Scientist: The target is a DUF6389 family protein from Burkholderiales, possibly just one domain of it. Its site combines a helical patch bearing leucine, tyrosine and valine with strand residues and acidic loops.

Target sequence: MPGGALVRYACAMTKQDYQDALRRVLDAHTEAALRKLAGVFPRLPEKAREIQFGIFPDQGGEGTFSVVIGLDGPDLYVLNKAIDEHRGLFDVVHGENGVSPAVPLFSREPAFCVQDAIADVAADWIEALWELGGRGVSPLPALVYADEDYGTRMPRLLPTN

Starting 88-residue minibinder: MAKKREYEYYETIEFEIEFDGDRILVEINIFKNESGTKYKASYRVYNLESSGIPILAGPLDRLSEEMKEKILKYLEENGREKVIELLR

Predicted structure:
């Protein structure tokens, strides 16, 4: 069975219209993401050296993606296991009735790279989260990156003070 | 355009390993250029006993030696030596 087109057809949407709509979905999840971020700081292992927000768009450009908190330092798997319950800030997954959360539609052959658009909007959202709950609180430096070098302005350093 | 992507998604290799008492899904994504003459690979790691979100993606040398050795051993045992070269 073919994997199917999981993207529902929509009238031509500009990159900006897509990104504005996606930002509104992300904004609706801000308070939950802030609770996750707040849970990270008291759980930082001594060997953690940097907080890294990762953006992971679907490689096929289907519009799903994850935003996660990661820790850099020695022994990355064990290090990140310490914050495992708090790492997932936003996750778009396929369900029986489409994707959840419901993110904006785009055309079957968009005039823009969907993964880049996602990475840029998610990074802007992460910067906003950091201003609300990271800056002045975090004992570690932090940055934003996207998988596979998606996005137009990566990595982004986040201010600590 | 400021950037045109040189590589496009080609195929995924998935397998499980055991590490630190956890079941871990390793997902290796392979990309190729338009002409099919060059390849690159990257990986993501997921803890199957938790949220299923990626723990990390990036260069293989960011993993502990034990975890790296398990991944490379699987690839060797399954005839994927060229993928090993791409991950280095």

Colleague: All the structures and effects on binding we discuss are computed, not measured. Each candidate is compared with its parent, the best design so far.

Scientist: What comes of changing binder lysine 3 to arginine and serine 64 to aspartate, both in loops?

Colleague: Predicted affinity rises, and this becomes the parent. Ser64 only grazes target Asp75, whereas Asp64 hydrogen-bonds to the backbone of target Leu76 and Tyr77, which may outweigh the repulsion from Asp75. Position 3 loses its salt bridge to target Asp149. Neither substitution is tested alone.

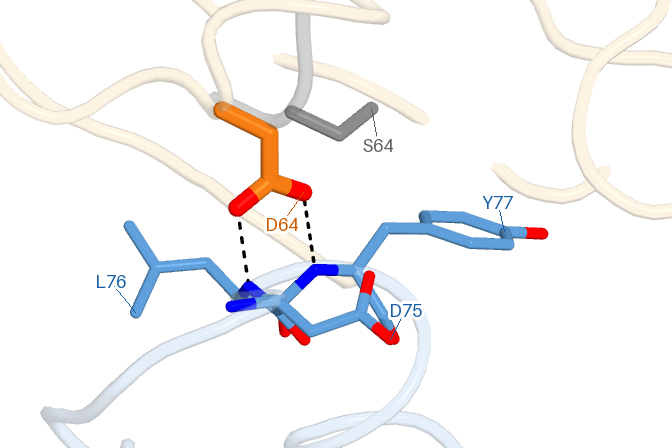
Serine 64 to aspartate, old side chain gray and new orange, with target Asp75, Leu76 and Tyr77 in blue. Only one of the repeated predictions is pictured each time, with dashes for its possible hydrogen bonds; a bond that most other predictions lack is treated as absent in the text.

Scientist: And phenylalanine 19 to tyrosine in the binder's first strand, with leucine 56 to phenylalanine in a loop?

Colleague: The modelled interface improves, so both are carried forward. Tyr19 reaches target Val78 as well as Tyr77, while binder Phe56 keeps target Leu76 but leaves Tyr77. Binder Arg3 also gains a salt bridge to target Asp116. Larger side chains may cover the helical patch better, though their contributions can't be separated.

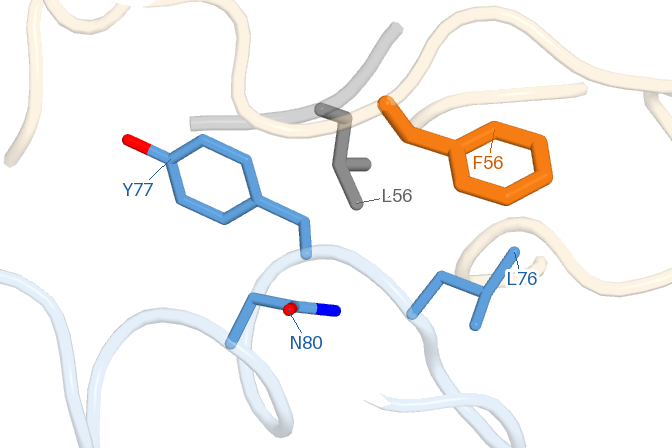
Leucine 56 to phenylalanine, with target Leu76, Tyr77 and Asn80.

Scientist: How about aspartate 22 to glutamate in the second strand, plus proline 54 to isoleucine in a loop?

Colleague: Predicted affinity falls sharply. Glu22 keeps the salt bridge to target Lys81 but loses the hydrogen bond and packing with Tyr77. Ile54 rests against target Arg87 without proline's backbone hydrogen bond to it. Proline's rigidity may help position that backbone.

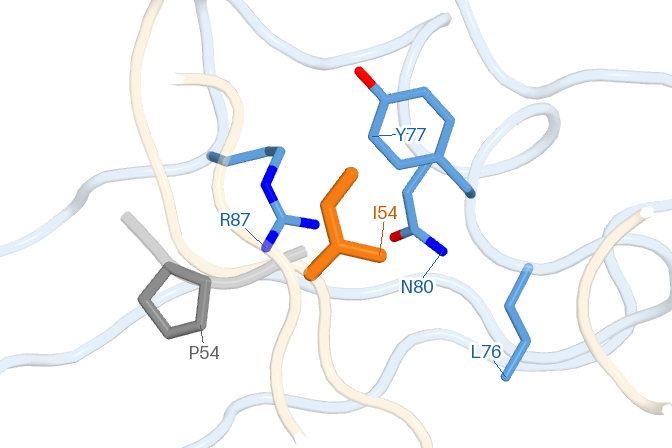
Proline 54 to isoleucine, with target Leu76, Tyr77, Asn80 and Arg87.

Scientist: In the binder's loops, what about arginine 5 to leucine and alanine 57 to phenylalanine?

Colleague: The calculation strongly disfavors them. Arg5 pairs with target Asp116, hydrogen-bonds to the backbone of Glu148 and Asp149, and lies against Tyr150. Leucine, shorter and uncharged, keeps none of this. Despite its size, Phe57 loses alanine's contact with target Phe56.

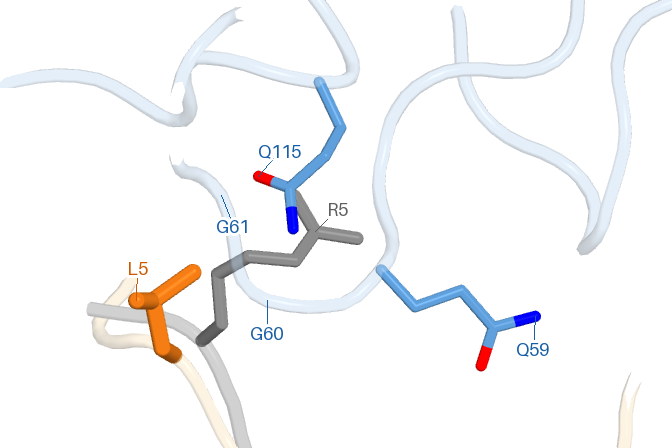
Arginine 5 to leucine, the old binder overlaid on the new pose, with target Gln59, Gly60, Gly61 and Gln115.

Scientist: Suppose aspartate 22 to glutamate comes with tyrosine 43 to isoleucine, in the third strand.

Colleague: That is expected to hurt. Neither residue at 43 has a steady target contact, though an effect on the fold is possible. Glu22 again holds target Lys81 and lets go of Tyr77, suggesting that the shorter acid serves both more easily.

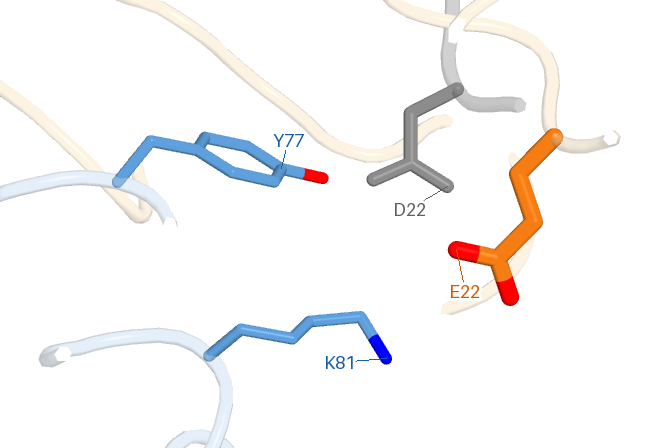
Aspartate 22 to glutamate, with target Tyr77 and Lys81.

Scientist: What of the loop neighbors, isoleucine 53 to phenylalanine and proline 54 to isoleucine?

Colleague: The modelled interface deteriorates badly. Phe53 still touches target Val68, but both positions lose their backbone hydrogen bonds to target Arg87. Binder Ile55 and Ala57 lose contacts too, so the whole loop may sit less well.

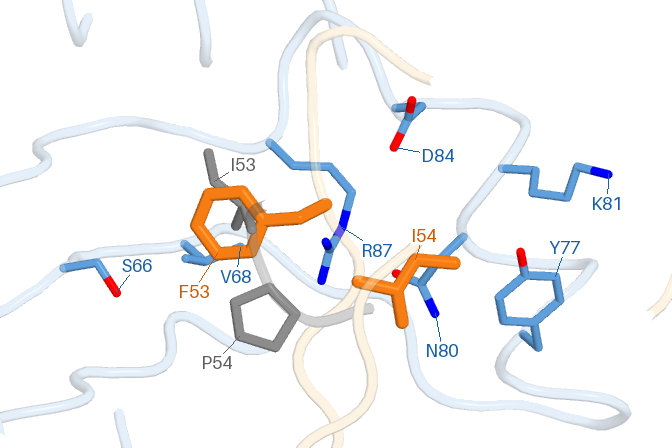
Isoleucine 53 to phenylalanine and proline 54 to isoleucine, with target residues including Val68, Asp84 and Arg87.

Scientist: And aspartate 22 to glutamate together with isoleucine 53 to phenylalanine?

Colleague: Predicted affinity decreases. Glu22 keeps the hydrogen bond to target Tyr77 here, but not the packing. Phe53 adds contacts with target Gly88 and Asp91, while binder Ile55 leaves target Arg87 and binder Ala57 leaves target Phe56. The ring may gain its contacts at its neighbors' expense.

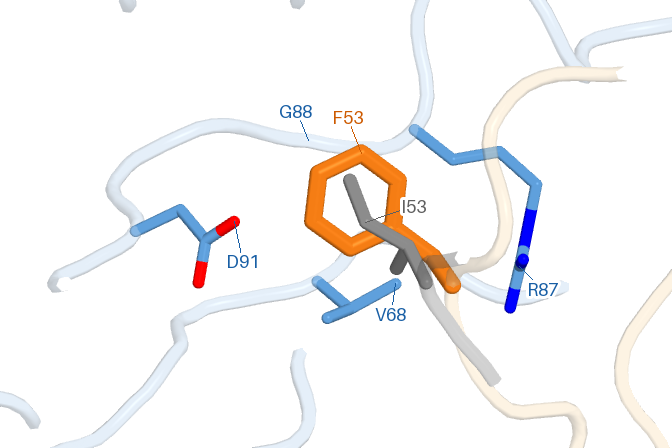
Isoleucine 53 to phenylalanine, with target Val68, Arg87, Gly88 and Asp91.

Scientist: What if isoleucine 53 to phenylalanine accompanies isoleucine 24 to phenylalanine, in the second strand?

Colleague: This candidate is heavily disfavored. Either residue at 24 touches target Tyr77, but binder Tyr19 loses target Val78, and Phe53 lacks the backbone hydrogen bond to target Arg87. The extra bulk may disturb the fit.

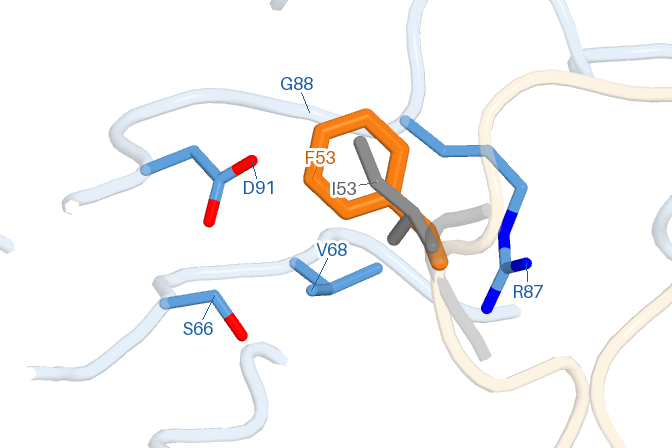
Isoleucine 53 to phenylalanine, with target Ser66, Val68, Arg87, Gly88 and Asp91.

Scientist: How do the loop substitutions arginine 3 to tyrosine and proline 54 to aspartate fare?

Colleague: Predicted affinity is essentially unchanged, and the parent stays. Tyr3 trades polar bonds with target Asp116 and Gly151 for packing against Phe112 and Cys113. Asp54 replaces the backbone hydrogen bond to target Arg87 with a salt bridge, but sits near the target's like-charged Asp84. Gains and losses may cancel.

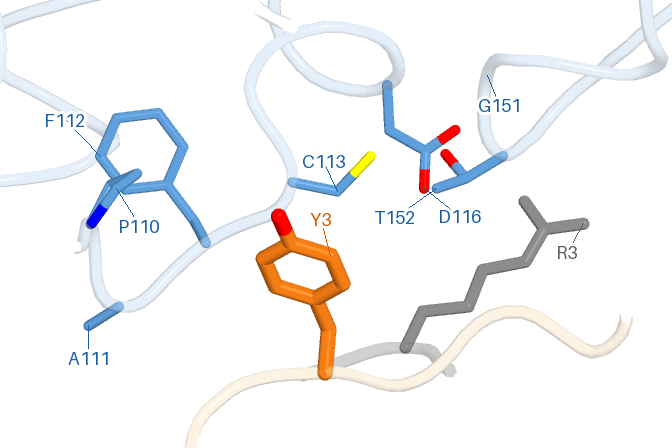
Arginine 3 to tyrosine, with target residues including Phe112, Cys113, Asp116 and Gly151.

Scientist: Take methionine 1 to alanine at the binder's tip, and arginine 44 to glutamine in the third strand.

Colleague: Predicted affinity falls steeply. Met1 only brushes target Ala111, but Arg44 lies against target Phe56 and pairs with Asp147. Neither replacement makes steady contact. Losing arginine's reach and charge seems the likelier cause.

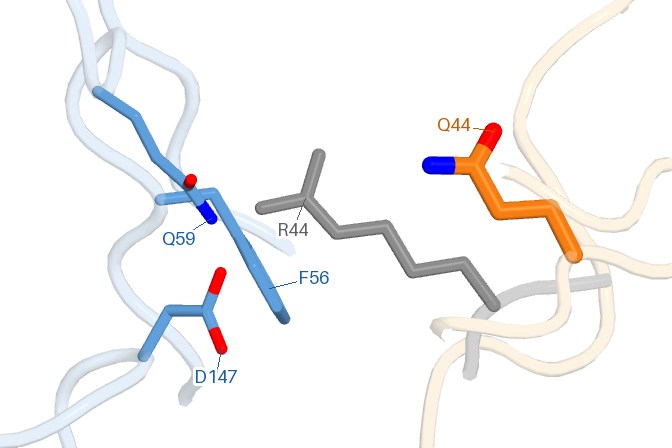
Arginine 44 to glutamine, with target Phe56, Gln59 and Asp147.

Scientist: What about aspartate 20 to threonine and aspartate 64 to glutamate, both in loops?

Colleague: The calculation disfavors the pair. Thr20 gives up the salt bridge to target Lys81 and the packing with Val78. Glu64 still hydrogen-bonds to the target backbone at Tyr77 and Val78, but no longer at Leu76. Either the missing charge or the added length could be responsible.

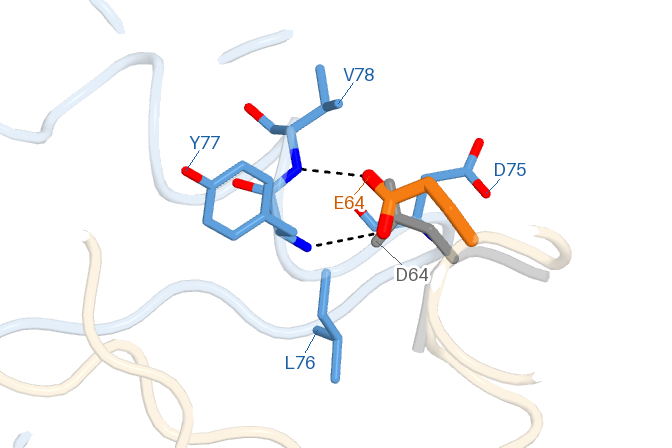
Aspartate 64 to glutamate, with target Asp75, Leu76, Tyr77 and Val78.

Scientist: And binder arginine 5 to asparagine, with tyrosine 19 to valine?

Colleague: They are expected to hurt considerably. Asn5 keeps none of arginine's contacts, so, like leucine, it probably lacks the length and charge this acidic region calls for. Val19 loses the ring's contacts with target Tyr77 and Val78.

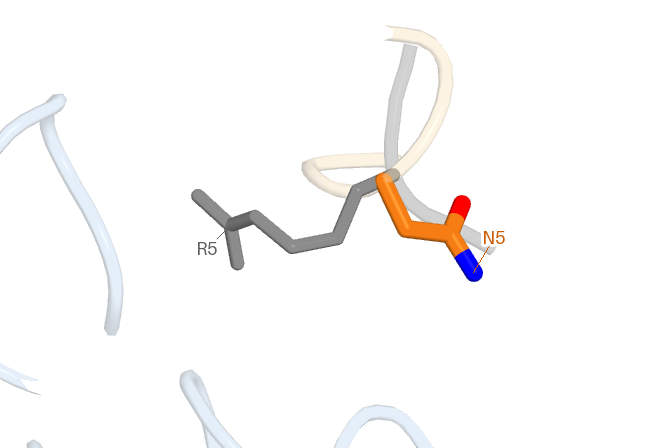
Arginine 5 to asparagine, the old binder overlaid on the new pose, with no target residue near enough to draw.

Scientist: What happens with tyrosine 19 to histidine and isoleucine 53 to phenylalanine?

Colleague: Predicted affinity decreases greatly. The smaller His19 ring keeps target Tyr77 but misses Val78, and binder Asp20 loses its salt bridge to target Lys81. Phe53 reaches target Gly88 and Asp91 but lacks the backbone hydrogen bond to Arg87.

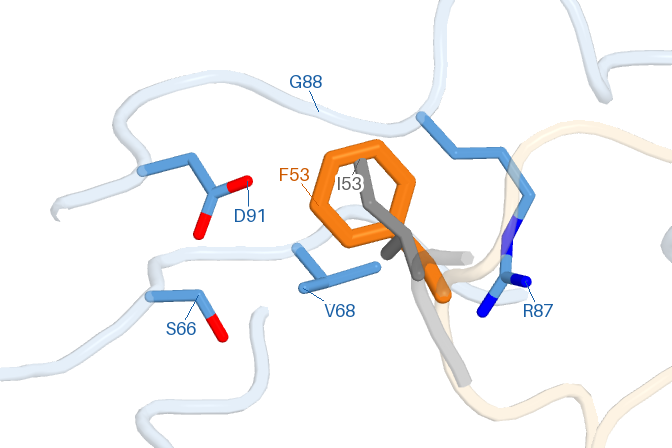
Isoleucine 53 to phenylalanine, beside target Ser66, Val68, Arg87, Gly88 and Asp91.

Scientist: Consider isoleucine 24 to valine, with leucine 63 to glutamine in a loop.

Colleague: The modelled interface deteriorates markedly. Val24 still meets target Tyr77, and Gln63 loses only glancing contacts with target Leu76 and Tyr77. Some contacts slip elsewhere, but the local changes don't explain so large an effect.

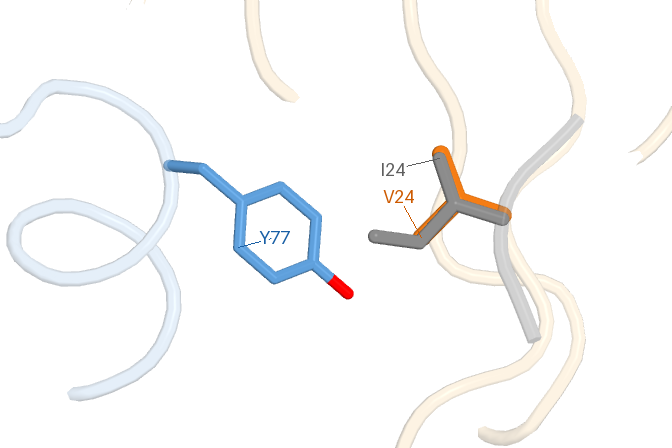
Isoleucine 24 to valine, with target Tyr77.

Scientist: In that same loop, how about arginine 62 to tyrosine and aspartate 64 to asparagine?

Colleague: Predicted affinity falls a long way. Tyr62 still touches target Leu76, but loses the backbone hydrogen bond there and the salt bridge to Asp72. Asn64 loses aspartate's hydrogen bonds to the target backbone. Any relief of repulsion from target Asp75 apparently fails to compensate.

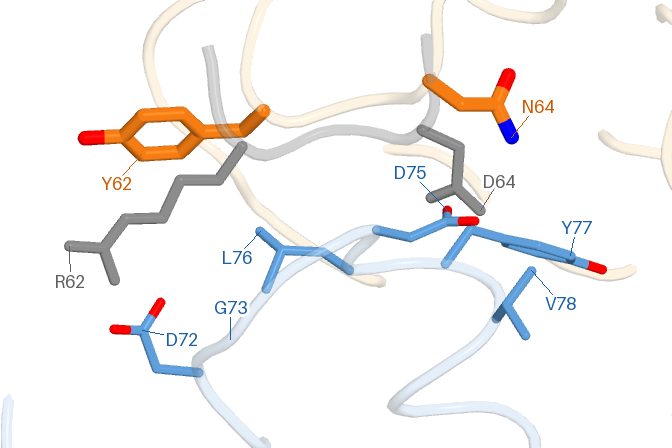
Arginine 62 to tyrosine and aspartate 64 to asparagine, with target residues including Asp72, Asp75, Leu76 and Tyr77.

Scientist: Which design comes out best overall?

Colleague: The second candidate, carrying Arg3, Tyr19, Phe56 and Asp64. Its predicted affinity is far above the starting design's, with moderate confidence in the modelled interface.

Its sequence: MARKREYEYYETIEFEIEYDGDRILVEINIFKNESGTKYKASYRVYNLESSGIPIFAGPLDRLDEEMKEKILKYLEENGREKVIELLR

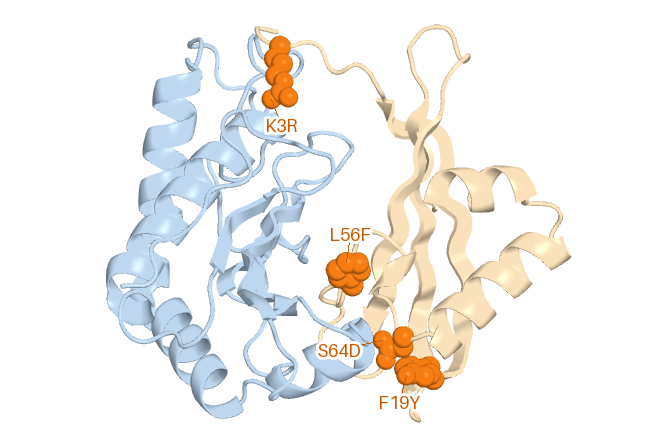
The final complex, target pale blue and binder pale orange, with side chains that differ from the start as orange spheres.

Scientist: So what does this target want from a binder?

Colleague: The substitutions come in pairs, so individual preferences are inferences. Around target Leu76, Tyr77 and Val78, the predictions favor hydrophobic cover from binder Tyr19, Ile24, Ile55 and Phe56. They also favor short acids: binder Asp64 for that helix's backbone, and Asp20 and Asp22 for target Lys81. Arginines at binder positions 5, 44 and 62 suit target Asp116, Asp147 and Asp72 respectively, while binder Ile53 and Pro54 present their backbone to target Arg87.

Tyrosine at 3 with aspartate at 54 is tolerated. The predictions argue against neutralizing the arginines at 5, 44 and 62 or the acids at 20 and 64, lengthening Asp22 or Asp64, shrinking Tyr19, resizing Ile24, or placing phenylalanine at 53 or isoleucine at 54.